User: My target is the ATP synthase delta subunit from Gammaproteobacteria: MAQESITIARPYADAIFARAKESSSLEQWSQTLELLGTVMSDAAMSDVVGNPNISKQQLTEMILGIGGEQLTGEAENLVRLLVENGRLVIAPEIATLFEERKNAERGVLEVELVSAYVIDEDQKQALADALKAKLGSDINMTTSEDPELIGGMRIRAGDLVIDGSVQGQLTKLANELGI

My starting minibinder has 67 residues: MSEEELEKKFGYKSGEPPVERVDLLDENITKEGLIKIFKERFNSAPDEETAKRFMELLKKVREKLEQ

Computed backbone of the complex, before any changes:
Amino acid sequence: MAQESITIARPYADAIFARAKESSSLEQWSQTLELLGTVMSDAAMSDVVGNPNISKQQLTEMILGIGGEQLTGEAENLVRLLVENGRLVIAPEIATLFEERKNAERGVLEVELVSAYVIDEDQKQALADALKAKLGSDINMTTSEDPELIGGMRIRAGDLVIDGSVQGQLTKLANELGI
Amino acid sequence: MSEEELEKKFGYKSGEPPVERVDLLDENITKEGLIKIFKERFNSAPDEETAKRFMELLKKVREKLEQ
């Protein structure tokens, strides 16, 4: 049952994610889908969705009334589509799959910078920004000191192998900063 | 559903007249008021317990929107 819902939800989540990237609205869509998933996961909604006296148009009006400003524009159109196709009940699965795609796209790279010298926060931030620009990922950088480090600085990215071109660019930036 | 169909629906909503929204996030709505809205707008007559559950859902949504 959960496997069947995920299979049906995946095309929806992928299409919404593609639209969100195209329009640079990933966070807005993330919030919208989280809201819709929260509403449709609530037990109060099971009585509503199963009620034969409530038409599809009335169900749409109710969902839009619950969602307020979060369900306007393109989000309103999504709600109408889900109700029309009888897919409103899989909104929690759609939301989950969307977040998985968002997290995979925006992966945060854990980076350790080992230095023979103390690196202040401005220098740390400048190095993190340069690494983000090179690799296209958000960087969570920690620093550690190793006075025995002969090269002065070394980068260690947890599960990611950093190639020499990245190391060379960071060395160049460090030189520009006077480290 | 194809990505093409979804983009079509997302980008344009053709032909339907505007639907006036019911503001269910109004914190002044009472349980009795909610039951009235259900009867008048949703062709439904929830009992007291169902209305109470729905009021709890609306509170949860309001709290989430404050974040």

How does it sit?

Model: All structures and binding effects here are computed, not measured. The binder's first helix lies against target A15, R19 and L81. A long loop crosses target E61 to I66 and reaches E76. The second and third helices cover target V48, M62 and I66, with salt bridges around the edges.

User: Call the best design so far the reference. Mutated residues are always the binder's, and their partners the target's. Round 1 is E3L, L6W and F38Y. E3 and L6 rest on A15, and F38 on V48 and M62. Would dropping this variant mean missing a better binder?

Model: No, predicted binding declines sharply, and no reliable pose emerges. The larger side chains may crowd the interface, but none can be blamed individually.

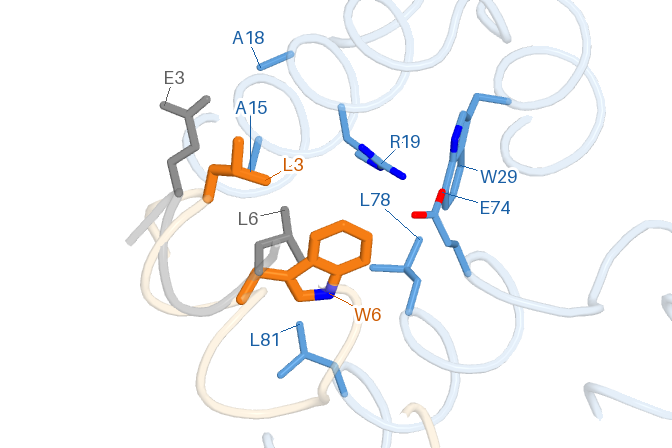
L6W and E3L near target A15, R19 and L81, with old side chains gray, new ones orange and target residues blue. Dashes in these pictures mark polar contacts in a single prediction; the discussion ignores those that don't recur across predictions.

User: Round 2 is F10V, K13F, V19W and L24I. F10 nestles among I16, R19, W29 and L78, K13 grazes N77, V19 meets E61, and L24 covers M62, G65 and I66. Say whether this raises binding.

Model: It doesn't; predicted binding falls steeply, leaving the pose uncertain. One possible cause is that valine cannot fill the space F10's ring occupies.

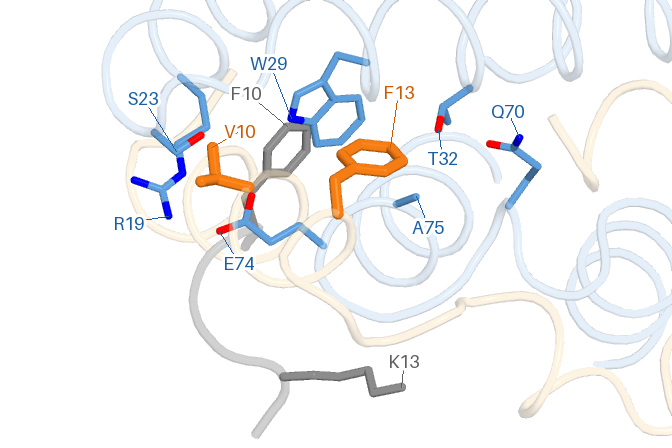
F10V and K13F, overlaid on the earlier pose, near target R19, W29 and E74.

User: Round 3 is E3Y and V19K, at the contacts with A15 and E61. Harmful or helpful?

Model: Very harmful, in the prediction. Y3 only skims A15 and R19, and K19 finds no lasting partner, despite its charge. Both substitutions seem to give up close packing.

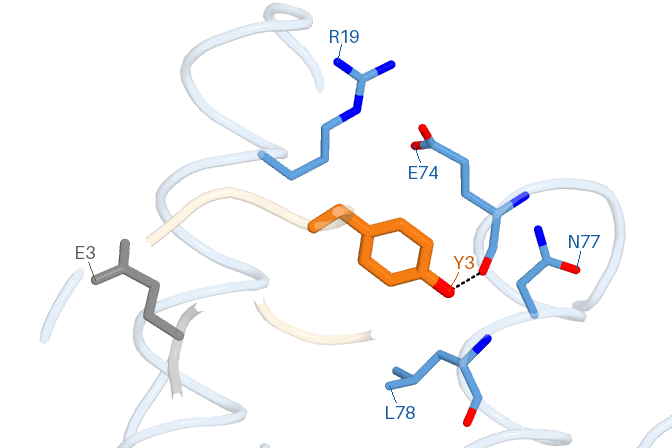
E3Y, with the old binder overlaid on the new pose, near target R19, E74 and N77.

User: Round 4 is E3A and G11V. E3 lies on A15, while G11 brushes E74 and N77. Would binding suffer?

Model: No, predicted binding improves, and this becomes the reference. A3 fits against P11, D14 and A15, while V11 reaches R19 and E74. Alanine may let the helix settle closer, and valine adds surface where glycine has no side chain. Either could drive the gain.

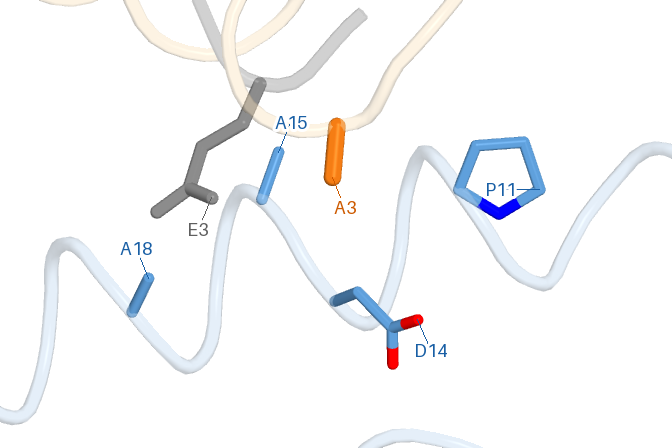
E3A beside target P11, D14 and A15.

User: Round 5 is L6I, E20D, S44N and L58V. L6 now contacts P11 and Y12, E20 grazes E61, S44 hydrogen-bonds to N51 and touches I54, and L58 meets I66. Which way would binding move?

Model: Far downward, most likely. I6 adds A15 and V58 keeps I66, but D20 has no stable partner, and N44 trades its contacts for a backbone hydrogen bond to Q58. Binder P17 and V19 also lose contacts, suggesting a disturbed loop.

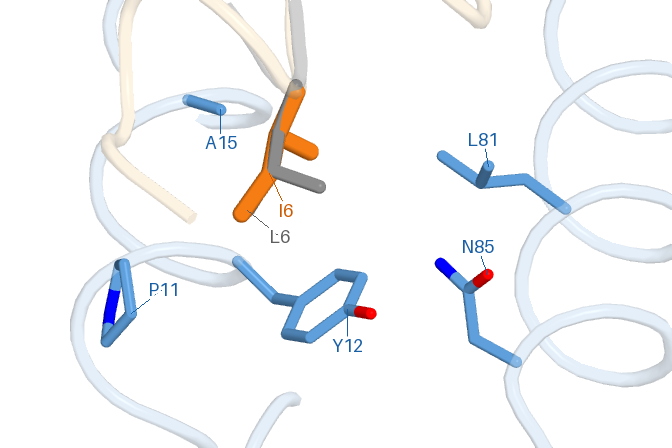
L6I beside target P11, Y12 and A15.

User: Round 6 is R41Q and N43F. R41 forms a salt bridge with E61 and a backbone hydrogen bond to Q58, while N43 bonds to N53's backbone. What is the expected effect?

Model: Much weaker binding is expected. Q41 hardly reaches E61, and F43 leans on Q58. Neutral glutamine cannot form the salt bridge, nor phenylalanine a side-chain hydrogen bond, which plausibly explains the drop.

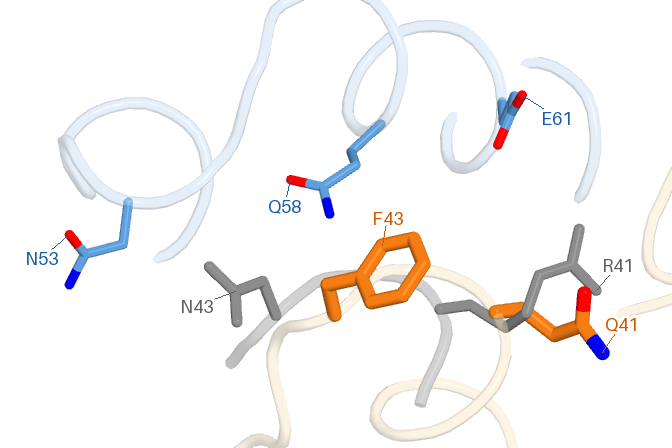
R41Q and N43F with target N53, Q58 and E61.

User: Round 7 is L6M, E20G and V22N. L6 sits on P11 and Y12, E20 skims E61, and V22 rests against it. Can I drop this variant without missing anything?

Model: Yes, its predicted binding is far poorer. M6 adds A15, but G20 loses touch, N22 only brushes E61 and G65, and binder L24 leaves target M62. Glycine and asparagine may loosen the loop.

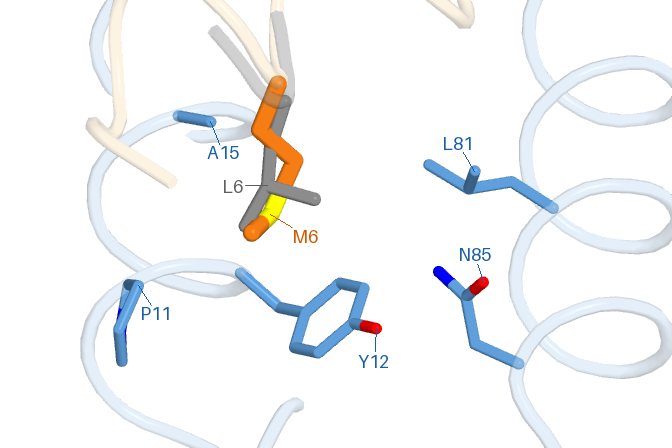
L6M beside target P11, Y12 and A15.

User: Round 8 is E7K, E16L, P18E and E20P. E7 touches A15 and R19, close to the like-charged E22. The other three make glancing contacts: E16 with R80, P18 with Q57 and R80, and E20 with E61. Does this raise binding?

Model: It does in the prediction, so all four enter the reference. K7 forms a salt bridge with E22, and L16 settles against R80, while E18 and P20 touch only lightly. Turning repulsion into attraction probably helps, and proline may stiffen the loop, though no mutation is isolated.

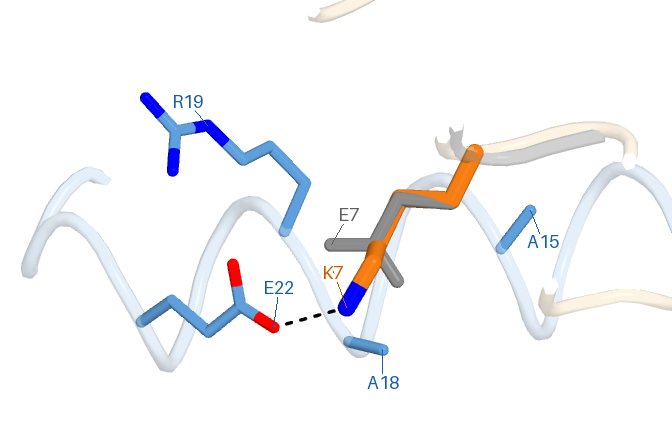
E7K with target A15, R19 and E22.

User: Round 9 is K9Q, R41S and F54L. K9 lies on L81, R41 holds Q58 and E61, and F54 sits among M45, V48, M62 and I66. Helpful or harmful?

Model: Strongly harmful to the modelled complex, whose pose shifts. Q9 keeps L81, but S41 scarcely reaches E61, and L54 makes no consistent contact. Losing both a salt bridge and a large hydrophobic anchor is the likely cause.

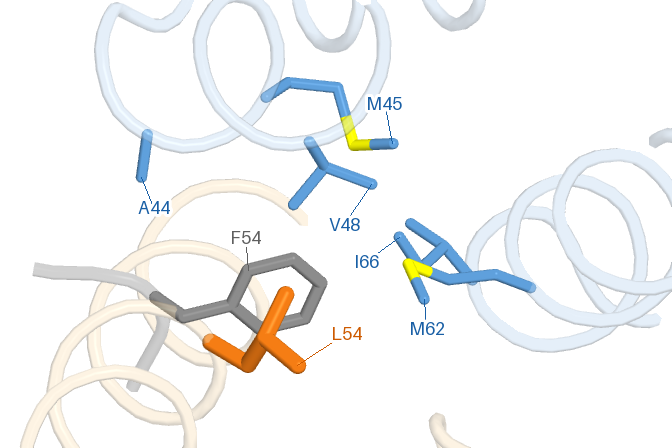
F54L among target M45, V48, M62 and I66.

User: Round 10 is R21K and F54Y. R21 lies on L64, hydrogen-bonds to the backbones of G68 and L71, and pairs with E76. F54 occupies its hydrophobic patch. Would binding suffer?

Model: Yes, badly, according to the prediction, which yields no dependable pose. Lysine keeps the charge but lacks arginine's branched array of hydrogen-bond donors, while tyrosine brings a hydroxyl to a greasy site. Either might be responsible.

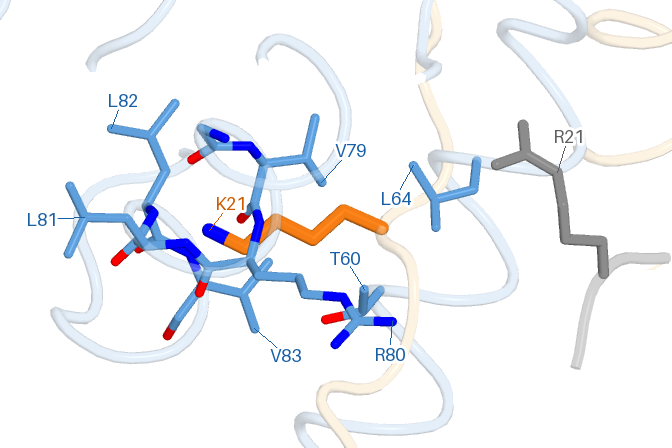
R21K, overlaid on the earlier pose, near target T60, L64 and R80.

User: Round 11 is E18R, R21K, F38R and R41K. E18 grazes R80, R21 holds E76 and the nearby backbone, F38 touches M62, and R41 pairs with E61. Where would binding go?

Model: Steeply downward, most likely, with no trustworthy placement. Besides swapping two arginines for lysine, this could put positive charge beside both R80 and the nonpolar M62.

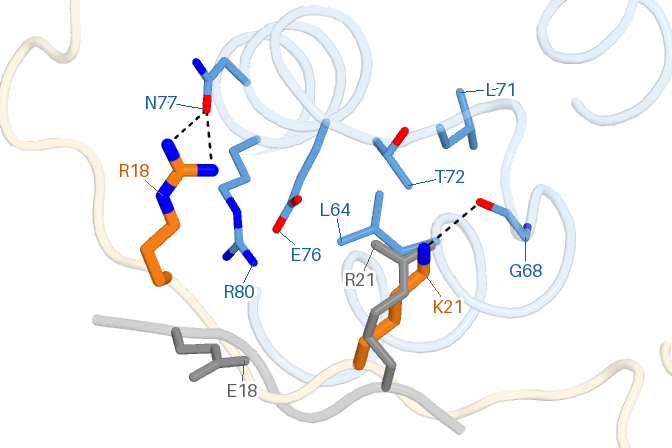
R21K and E18R near target G68, L71, E76 and R80.

User: Round 12 is V22D and V61K. V22 rests on E61, and V61 on L35 and I66. What effect is expected?

Model: Binding is expected to diminish greatly. D22 only skims E61, perhaps repelled by it. K61 leaves L35, touches I66 and G67, and bonds to I66's backbone. Binder L24 loses its hold on target M62, G65 and I66, which may outweigh the new contacts.

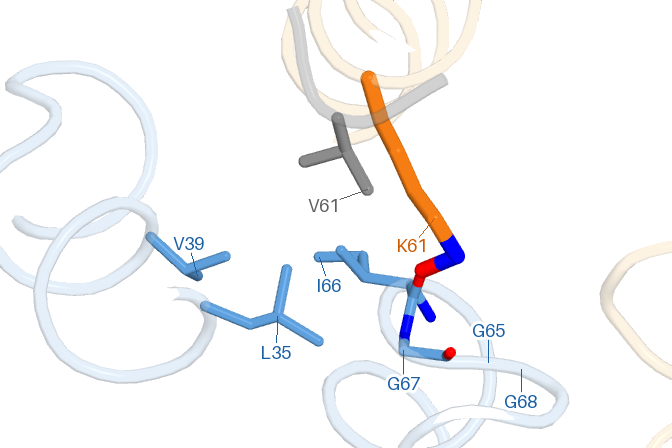
V61K near target L35, I66 and G67.

User: Round 13 is V11L, R21H and R41F. V11 touches R19, while R21 and R41 pair with E76 and E61. Would skipping it cost me a better binder?

Model: No, predicted binding is far worse and the pose is unresolved. Histidine is shorter and mostly neutral, and phenylalanine is uncharged, so both salt bridges probably vanish.

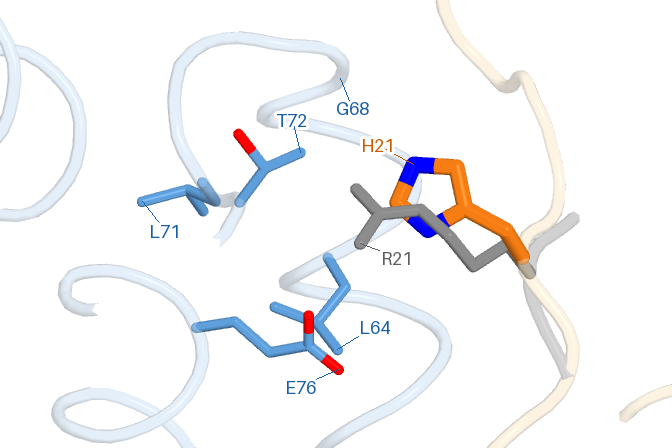
R21H with target L64, G68, L71 and E76.

User: Round 14 is L6D, F10S, L25K and N43H. L6 covers P11 and Y12, F10 fills the site by W29 and L78, L25 meets I66, and N43 bonds to N53. Does binding rise?

Model: No, it plunges in the prediction, and no convincing pose appears. Three hydrophobic contact residues turn polar together, probably stripping away much of the packing.

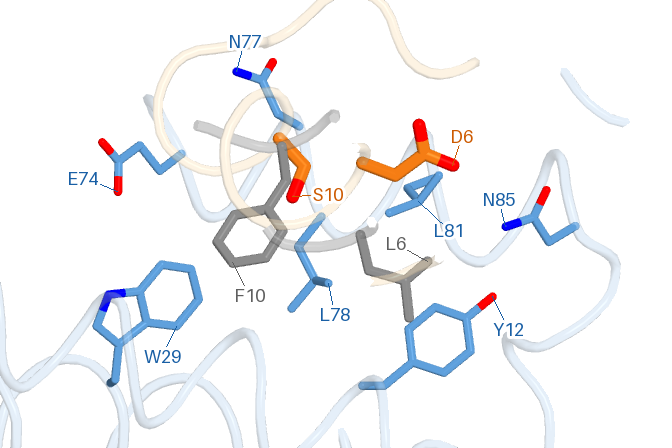
F10S and L6D, overlaid on the earlier pose, near target Y12, W29 and L78.

User: Round 15 is K13G, S14Y and S44I. K13 brushes N77, S14 has no regular partner, and S44 hydrogen-bonds to N51 and touches I54. Harmful or helpful?

Model: Helpful, by prediction, so all three join the reference. I44 lies against N51 and I54, suggesting that nonpolar packing can replace the hydrogen bond. G13 still just brushes N77 and Y14 has no lasting contact, so any contribution from them is unclear. Binder F10 and L16 also gain target L81.

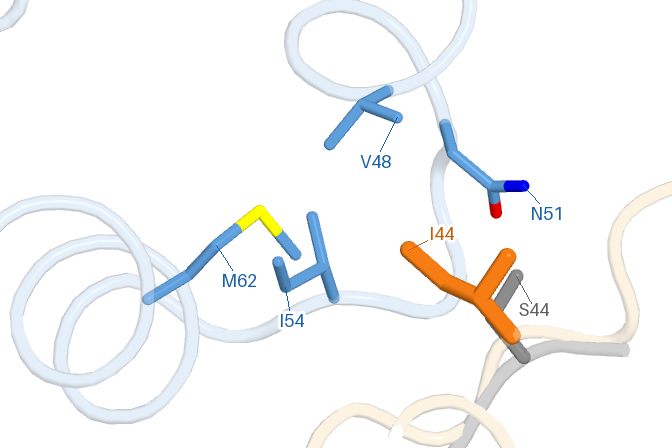
S44I with target V48, N51 and I54.

User: Round 16 is M1V, R21V and L57N. M1 grazes P11 and N85, R21 bonds to E76 and three backbone sites, and L57 lies across V39, D42, A44 and M45. Would binding suffer?

Model: Yes, predicted binding suffers heavily, with no credible pose. Valine cannot reproduce arginine's polar network, and asparagine probably suits L57's largely nonpolar patch poorly.

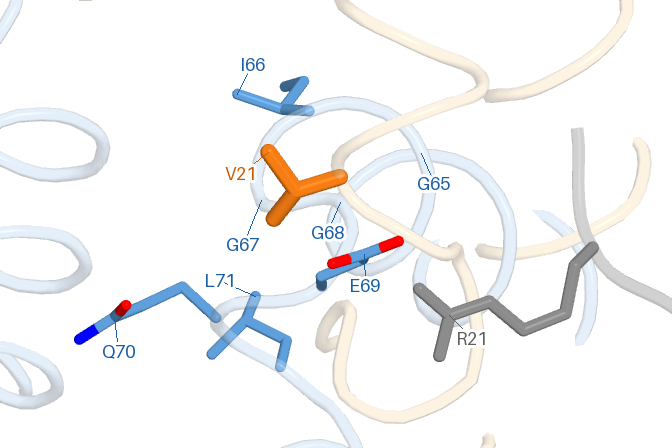
R21V, overlaid on the earlier pose, near target G65, G68 and L71.

User: Which design is best overall, and what does this target want?

Model: The round 15 design has a confidently modelled interface and far better predicted binding than the start. It carries E3A, E7K, G11V, K13G, S14Y, E16L, P18E, E20P and S44I: MSAEELKKKFVYGYGLPEVPRVDLLDENITKEGLIKIFKERFNIAPDEETAKRFMELLKKVREKLEQ

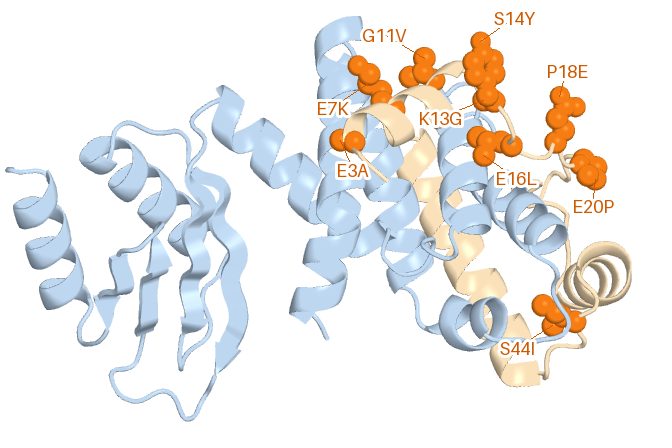
The final complex, with the target pale blue, the binder pale orange and side chains differing from the start as orange spheres.

The predictions favor hydrophobic anchors: binder F10 by target W29 and L78, and binder L24, F38, F42 and F54 around target M62, flanked by the binder's L25, L57 and V61. They favor arginine at binder 21 and 41, facing target E76 and E61, and lysine at 7, facing target E22. At the margins, they favor a small side chain at binder 3 and nonpolar ones at 11, 16 and 44.

They disfavor shrinking the aromatic anchors, adding polar groups to hydrophobic patches, placing acids near target glutamates, and replacing either arginine, even with lysine. Because every round combines mutations, each preference for a single position remains an inference.